The surface covered by the binder consisted of short helical stretches and the loops joining them, with nonpolar side chains, charged groups and backbone carbonyls lying close together. It belonged to a putative transcription regulator containing a helix-turn-helix domain, from Desulfovibrio ferrophilus.

Target sequence: MEKIIVNLCESLHLQKPNRQARLKAWMVTYGLESRELARAAGVSPQMMSMIISGRRAPRERIERLVQAGVPRELLPDPREGKRSSSSSIA

Starting nanobody, numbered sequentially like the target: QVQLVESGGGLVQAGGSLRLSCAASGFYFLFFSMYWYRQAPGKEREWVAAITNKGKNTRYADSVKGRFTISRDNAKNTVYLQMNSLKPEDTAVYYCNVQIPYSLASGSDYWGQGTQVTVSA

Predicted complex (target, then binder):
């Protein structure tokens, strides 16, 4: 039953929101707040806010979040070096 | 590496009790719901119980509701299944499970090796 709840967003095939919105939806699905991600990544709340928005993408901290279980595609990509935004462009 | 290690299985008479444990490592345990499944010989693996990441909500298959209790200890990275009033039809290999969606396109299920529970009449 819990797997049905966790899988709902993946199975709906609706209009896909931008990366930041998808990350926040994923966090709601698991009952997680920014402070819990910050704790897992070992960063300040301010740095976590910047990672969530995509303004910062520090490679080591992103890898910590992936190791903690955050889907990589929901996190900013440190390799591109782009000014990450909440748009559909990664 | 995600690892799930079940223990606590064994042979018990009908009406008896067992407590299963699942030690988890290799991921951030507090992020994810945990699940118990079981598989009887010749049957498909079936879901038994679920507990949310913070432990506030639990769910059970109808066949075990009222007899089994799932719990978790987030300080010990361990999930438990207390099994009371056991019946021969509860005989199965019990598996601990977590789904970690490292990629939304291909989420990953992780399973333990299982622990045998045998309930004699």
């Amino acid at each position: 039953m819990e797997k049905i709840i966790v899988n709902l967003c993946e199975s709906l095939h609706l209009q896909k929101p931008n990366r930041q919105a998808r990350l926040k939806a994923w966090m709601v699905t698991y009952g997680l707040e920014s402070r819990e991600l910050a704790r897992a990544a070992g960063v300040s709340p301010q740095m976590m806010s910047m990672i969530i928005s995509g303004r910062r993408a520090p490679r080591e901290r992103i890898e910590r979040l992936v190791q903690a279980g955050v889907p990589r595609e929901l996190l900013p990509d440190p390799r591109e070096g782009k000014r990450s935004s909440s748009s559909s462009i990664a | 590496q995600v690892q799930l290690v079940e223990s606590g299985g064994g042979l018990v008479q009908a009406g008896g009790s067992l407590r299963l444990s699942c030690a988890a490592s290799g991921f951030y345990f507090l992020f994810f719901s945990m699940y118990w499944y079981r598989q009887a010989p010749g049957k498909e693996r079936e879901w038994v119980a679920a507990i949310t990441n913070k432990g506030k909500n639990t769910r059970y298959a109808d066949s075990v509701k009222g007899r089994f209790t799932i719990s978790r200890d987030n300080a010990k990275n361990t999930v438990y299944l207390q099994m009371n009033s056991l019946k021969p039809e509860d005989t199965a290999v019990y598996y601990c499970n977590v789904q970690i969606p490292y990629s939304l396109a291909s989420g990953s299920d992780y399973w333990g090796q299982g622990t045998q529970v045998t309930v004699s009449a």

All structures and binding outcomes were computed, and none was checked by experiment. The starting nanobody could not be placed on the target with confidence. Each design was built on, and compared with, the best sequence so far, called the template.

## Design 1: P101M/Y102R

Following P101M/Y102R in CDR3, predicted binding was enhanced, and this design became the template. A defined complex now emerged. Binder R102 lay against target V66 and Q67, hydrogen-bonded to their backbone, and made a main-chain hydrogen bond with target R72. Binder M101 only grazed target G69, V70 and P71. Arginine suits the free carbonyls near the end of a helix, although the two replacements were not tested separately.

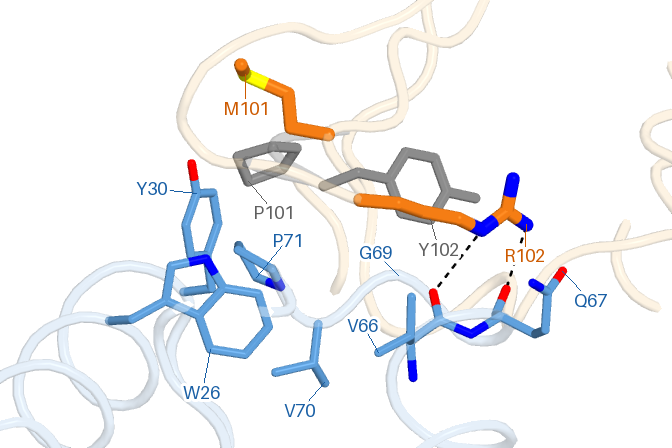
P101M/Y102R near target V66, Q67 and G69 to P71, with old side chains gray, new ones orange and target residues blue. Dashes in these pictures mark polar contacts in a single prediction; the text counts only contacts that most of the models share.

## Design 2: N53I/S103Y

For N53I/S103Y, the computed result was a large loss relative to the template. Binder N53 in CDR2 had hydrogen-bonded to the backbone of target Y30, and S103 in CDR3 to target E73. Both small polar residues gave way to bulkier ones, and no reliable pose remained. Either change could have been responsible.

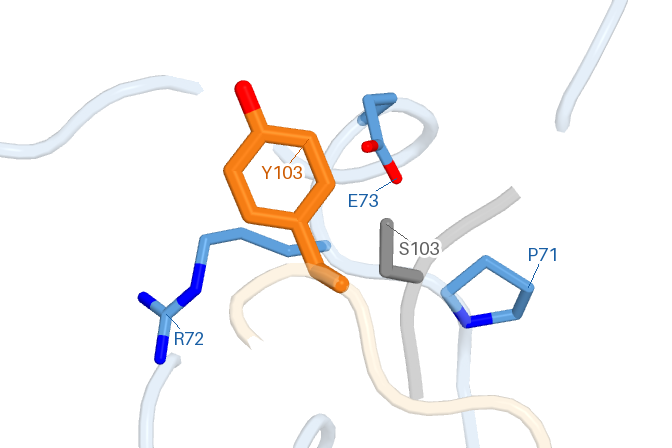
S103Y laid onto the template's pose, near target P71, R72 and E73.

## Design 3: N53I/K56T

N53I/K56T, both in CDR2, was predicted to reduce affinity sharply. The binder lost its defined position. Since its K56 had made no steady target contact, suspicion fell on the removal of the N53 hydrogen bond to target Y30.

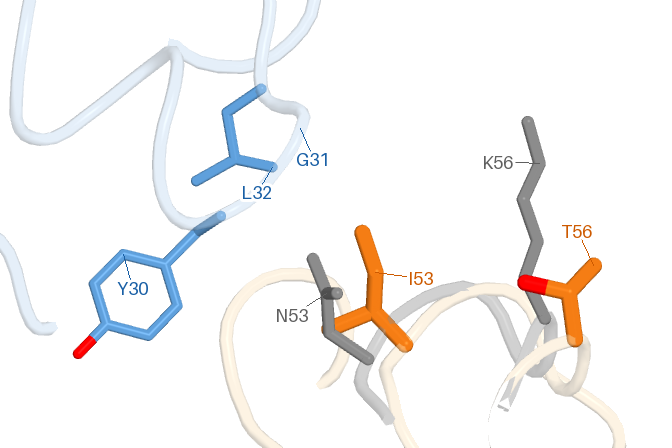
N53I/K56T laid onto the template's pose, near target Y30, G31 and L32.

## Design 4: N53I

Here N53I was examined alone, and modelled binding was greatly diminished. This replacement was thus enough to unsettle the complex, and could account for the two preceding losses. Isoleucine is close to asparagine in size, but its branched hydrocarbon side chain cannot hydrogen-bond to the backbone of target Y30.

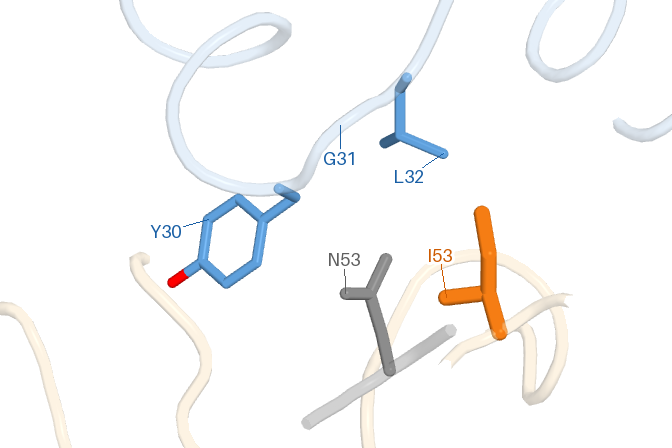
N53I beside target Y30, G31 and L32.

## Design 5: A105S

Carrying A105S in CDR3, the binder was expected to bind about as well as the template, which was retained. Serine, like alanine, only brushed target E73, so the added hydroxyl apparently found little to do. Elsewhere, binder F32 gained contact with target A68, while binder Y28 lost its main-chain hydrogen bond to that residue.

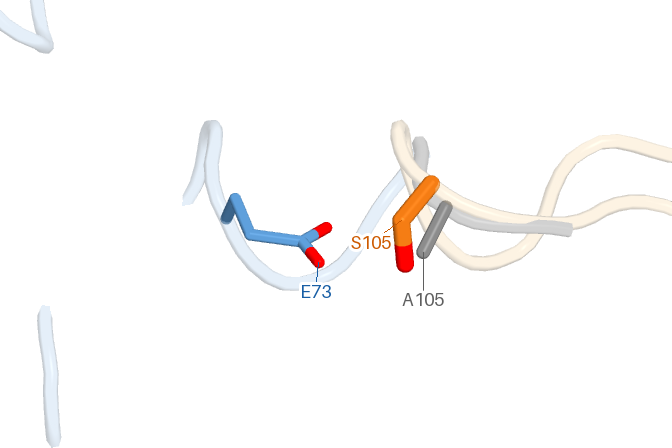
A105S beside target E73.

## Design 6: Y28H/N53D

The Y28H/N53D variant was predicted to bind far worse and was dropped. Binder Y28 in CDR1 had rested on target A40 and A68, and N53 had bonded to target Y30; the variant had no dependable pose. Aspartate lacks asparagine's amide NH₂ and so cannot donate a hydrogen bond to a backbone carbonyl. This offered a plausible explanation, although the more polar histidine may also have contributed.

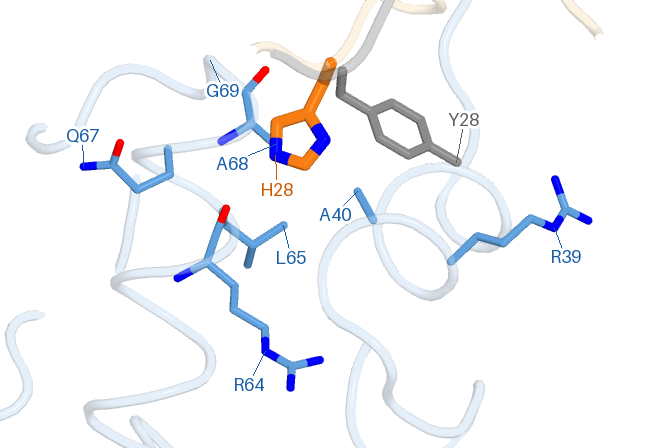
Y28H laid onto the template's pose, near target R39, A40 and A68.

## Design 7: Y28F

Following Y28F, predicted binding was essentially unaltered, and the template stood. Phenylalanine kept the contacts with target A40 and A68 and added R39, while the main-chain hydrogen bond to A68 disappeared. The tyrosine hydroxyl seemed dispensable, as might be expected against two alanines.

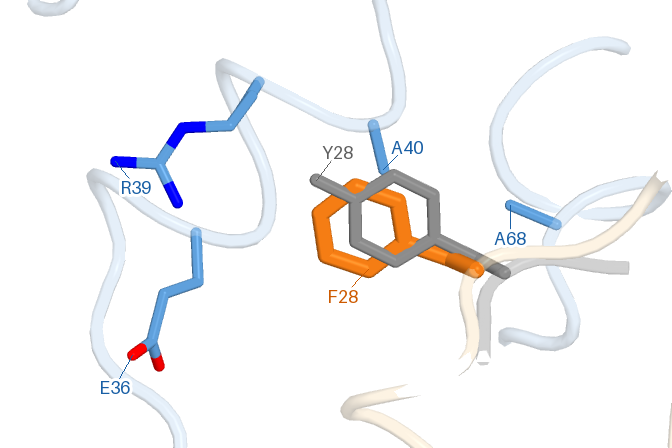
Y28F beside target E36, R39, A40 and A68.

## Design 8: Y28F/F31Y

For Y28F/F31Y, the calculation gave a heavy loss against the template. No convincing pose was found. Because Y28F alone had been neutral, F31Y was the likely cause. Binder F31 in CDR1 had nestled among target W26, L32, L37, A40, A68 and V70. A hydroxyl in this nonpolar pocket would probably be crowded and would give up water without finding a good partner.

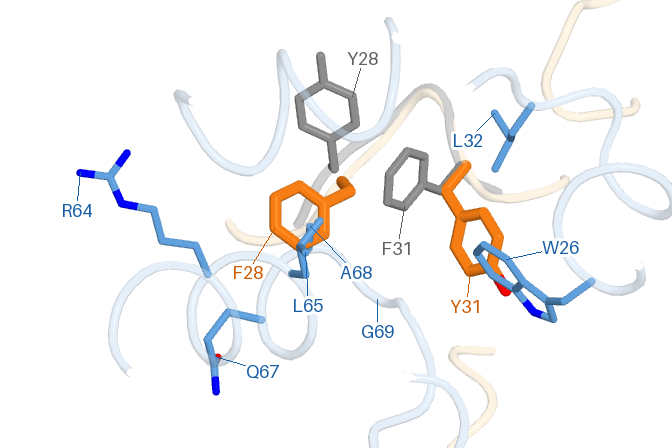
Y28F/F31Y laid onto the template's pose, near target W26, L32 and A68.

## Design 9: Y28V/M101H

Y28V/M101H was predicted to preserve affinity, and was not carried forward. Binder V28 retained contact with target A68 but lacked tyrosine's reach to A40 and the main-chain hydrogen bond, while binder F32 gained contact with A68. Binder H101 skimmed target G69, V70 and P71 just as methionine had. Neither position appeared to demand one particular side chain.

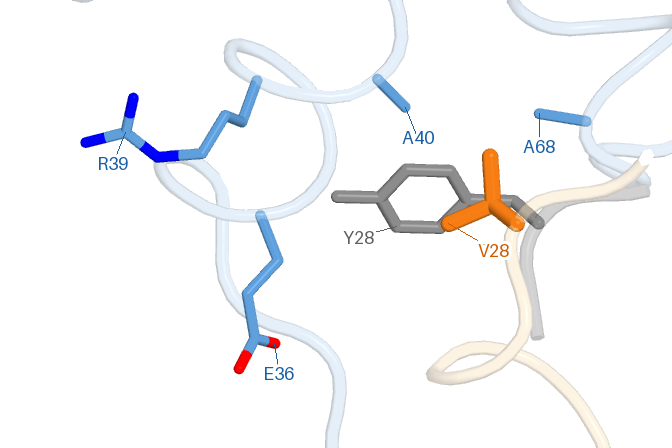
Y28V beside target E36, R39, A40 and A68.

## Design 10: Y28W/L104W

Here Y28W/L104W was examined, and computed binding fell steeply. The interface could no longer be defined. Binder Y28 had covered target A40 and A68, while L104 in CDR3 had fitted against target P71, E73 and L74, with its backbone hydrogen-bonded to E73. A large indole might have displaced that backbone, but this design could not distinguish between the two tryptophans.

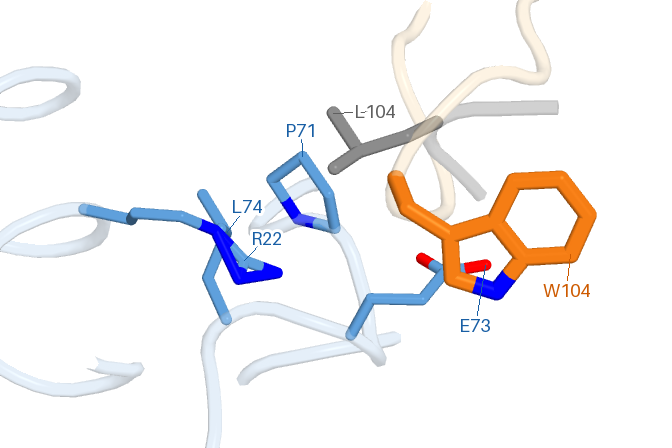
L104W laid onto the template's pose, near target R22, P71, E73 and L74.

## Design 11: F31Y/S103K

Carrying F31Y/S103K, the nanobody was predicted to be a much weaker binder. Its placement again became uncertain. A hydroxyl was once more added at the nonpolar pocket of binder F31, and the serine that had bonded to target E73 was removed. Lysine could in principle pair with that glutamate, but it brought no evident rescue, and its own effect remained unknown.

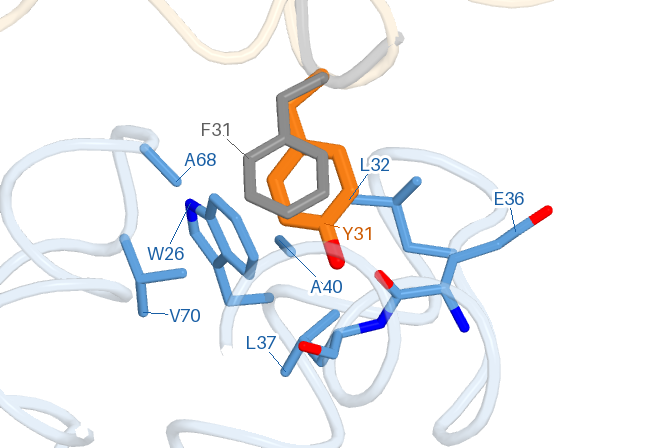
F31Y laid onto the template's pose, among target W26, L32, L37, A40, A68 and V70.

## Design 12: F32L

The F32L variant, altered in CDR1, bound better in the model and became the template. Binder F32 had pressed on target G69, whereas leucine made only light contact with A68 and G69. Binder F31 gained contact with target E36, and R102 traded its bonds to the backbone of target V66 and Q67 for a hydrogen bond to the Q67 side chain. Binder Y28 lost its main-chain bond to target A68. These contacts did not clearly explain the gain; perhaps the smaller residue let its neighbours settle.

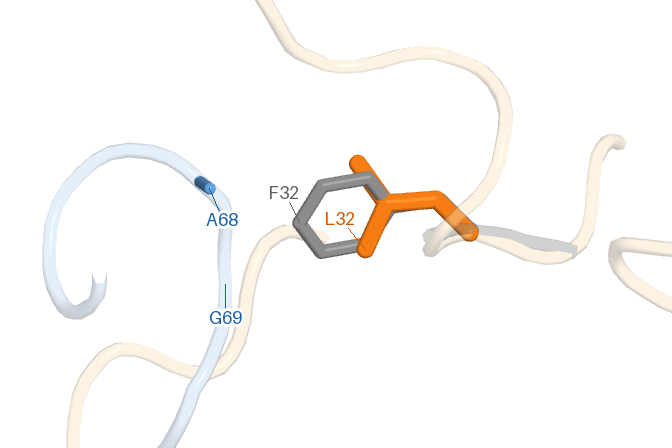
F32L beside target A68 and G69, with the old binder laid onto the new pose.

## Design 13: Y28W/L32N

Following Y28W/L32N, predicted binding was enhanced, and both replacements entered the template. Binder W28 extended the contact with target A40 and A68 to include R39. Binder N32 hydrogen-bonded to the backbone of target A68, which leucine had merely brushed. An amide suits this helix end, and a broad ring suits the neighbouring alanines, but the credit could not be divided. The tolerance of W28 here also pointed toward L104W as the problem in design 10.

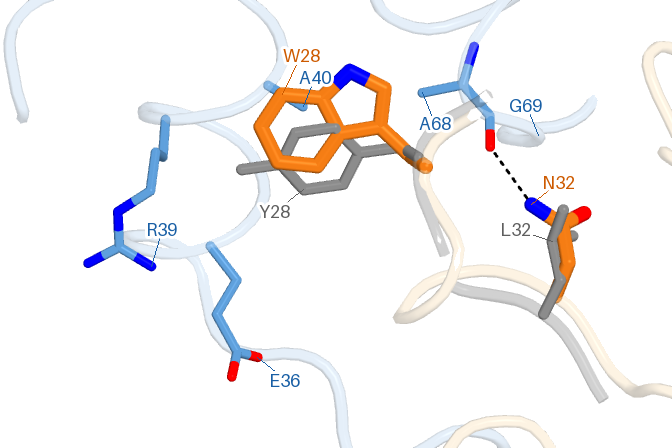
Y28W/L32N beside target R39, A40, A68 and G69.

## Design 14: S33E/N53I

For S33E/N53I, the predicted result was a severe loss relative to the template. No credible pose survived. Binder S33 in CDR1 had lightly touched target Y30, while N53 had both rested on it and bonded to its backbone. N53I had already been damaging alone, so little could be learned about the glutamate.

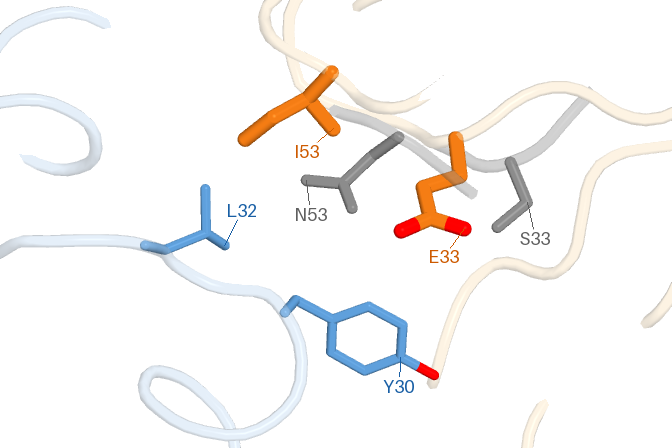
S33E/N53I beside target Y30 and L32.

## Design 15: S103Y/G107A

S103Y/G107A, both in CDR3, was predicted to reduce affinity greatly. The binder could not be placed reliably. In this template its S103 only grazed target P71, R72 and E73, and G107 had no steady contact, so lost interactions explained little. Tyrosine may have been too large, or alanine may have restricted the loop.

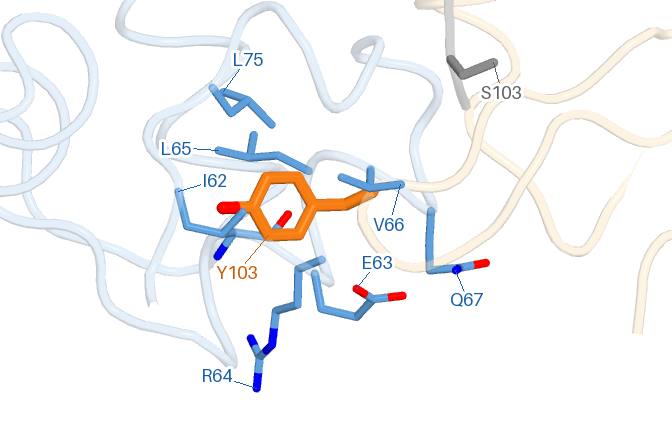
S103Y laid onto the template's pose, near target I62, V66, Q67 and L75.

## Design 16: N53I

Here N53I was examined alone on the newer template, and modelled binding was again greatly diminished. The defined pose vanished, and with it the contact and hydrogen bond between binder N53 and target Y30. The changes in CDR1 had apparently not relieved the need for asparagine.

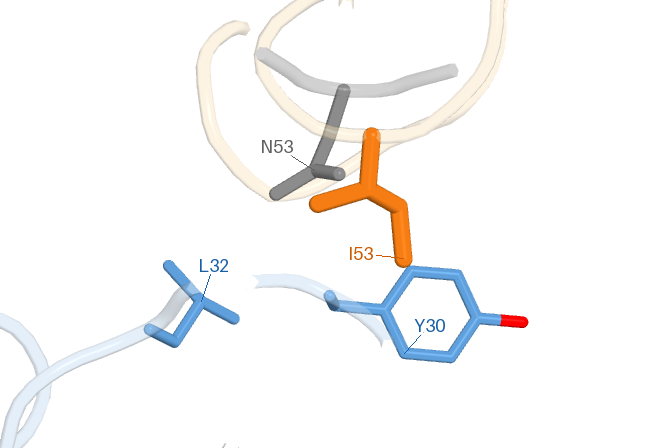
N53I laid onto the template's pose, beside target Y30 and L32.

## Design 17: K56T/S103Y

Carrying K56T/S103Y, the binder was expected to be far weaker than the template. Its position was again unresolved. Binder K56 had no lasting target contact, while S103 lay close to target P71, R72 and E73. S103Y had now twice accompanied a large loss when paired with a non-contacting position, suggesting, without proving, that there was little room for a ring.

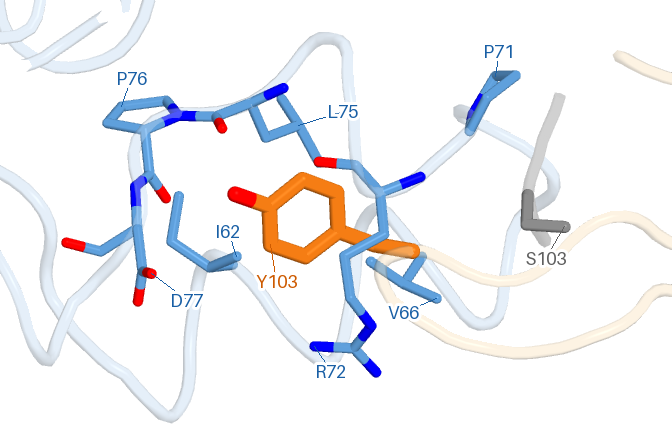
S103Y laid onto the template's pose, near target V66, P71, R72 and L75.

## Design 18: K54H/S103L

The K54H/S103L variant bound far worse by prediction and was set aside. It had no trustworthy pose. Binder K54 in CDR2 had lain against target G31, bonded to its backbone and formed a salt bridge with target E36. Histidine, shorter and mostly uncharged, would struggle to do the same. Leucine also added bulk at binder position 103, so either replacement could have caused the loss.

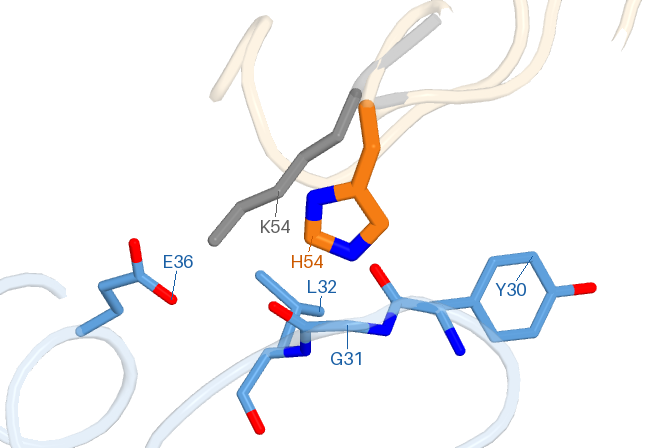
K54H laid onto the template's pose, near target Y30, G31, L32 and E36.

## What the predictions favored

The best sequence was design 13, which differed from the start by Y28W/F32N/P101M/Y102R. It was predicted to bind far better than the starting nanobody, with moderate confidence in its interface.

Final sequence: QVQLVESGGGLVQAGGSLRLSCAASGFWFLFNSMYWYRQAPGKEREWVAAITNKGKNTRYADSVKGRFTISRDNAKNTVYLQMNSLKPEDTAVYYCNVQIMRSLASGSDYWGQGTQVTVSA

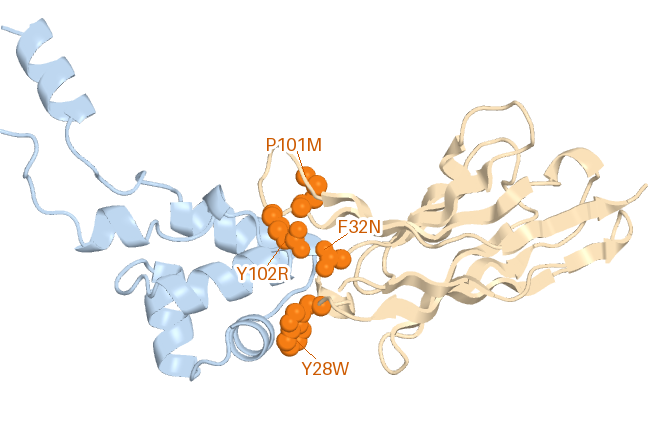
The final complex, with the target pale blue, the binder pale orange and side chains that differ from the start as orange spheres.

The predictions favored a nonpolar core ringed by hydrogen bonds, many of them to the target's backbone. In CDR1, binder F31 filled the pocket formed by target L32, L37, A40, A68 and V70, with binder L30 alongside on target E36. Position 28 accepted several hydrophobic side chains, with tryptophan spanning target R39, A40 and A68. At position 32, leucine was preferred to phenylalanine, and the best design used asparagine to bond to the backbone of target A68.

In CDR2, the models favored asparagine at 53 for the backbone of target Y30, and retained lysine at 54 for target G31 and E36. In CDR3, they favored arginine at 102 against target V66 and Q67, a small residue at 103, and leucine at 104 against target P71, E73 and L74. Positions 101 and 105 tolerated the replacements tried.

The clearest thing to avoid was isoleucine at binder position 53, followed by tyrosine at 31. Larger side chains at 103 and 104, aspartate at 53 and histidine at 54 also appeared unfavorable in the predictions, although each was seen only alongside another replacement.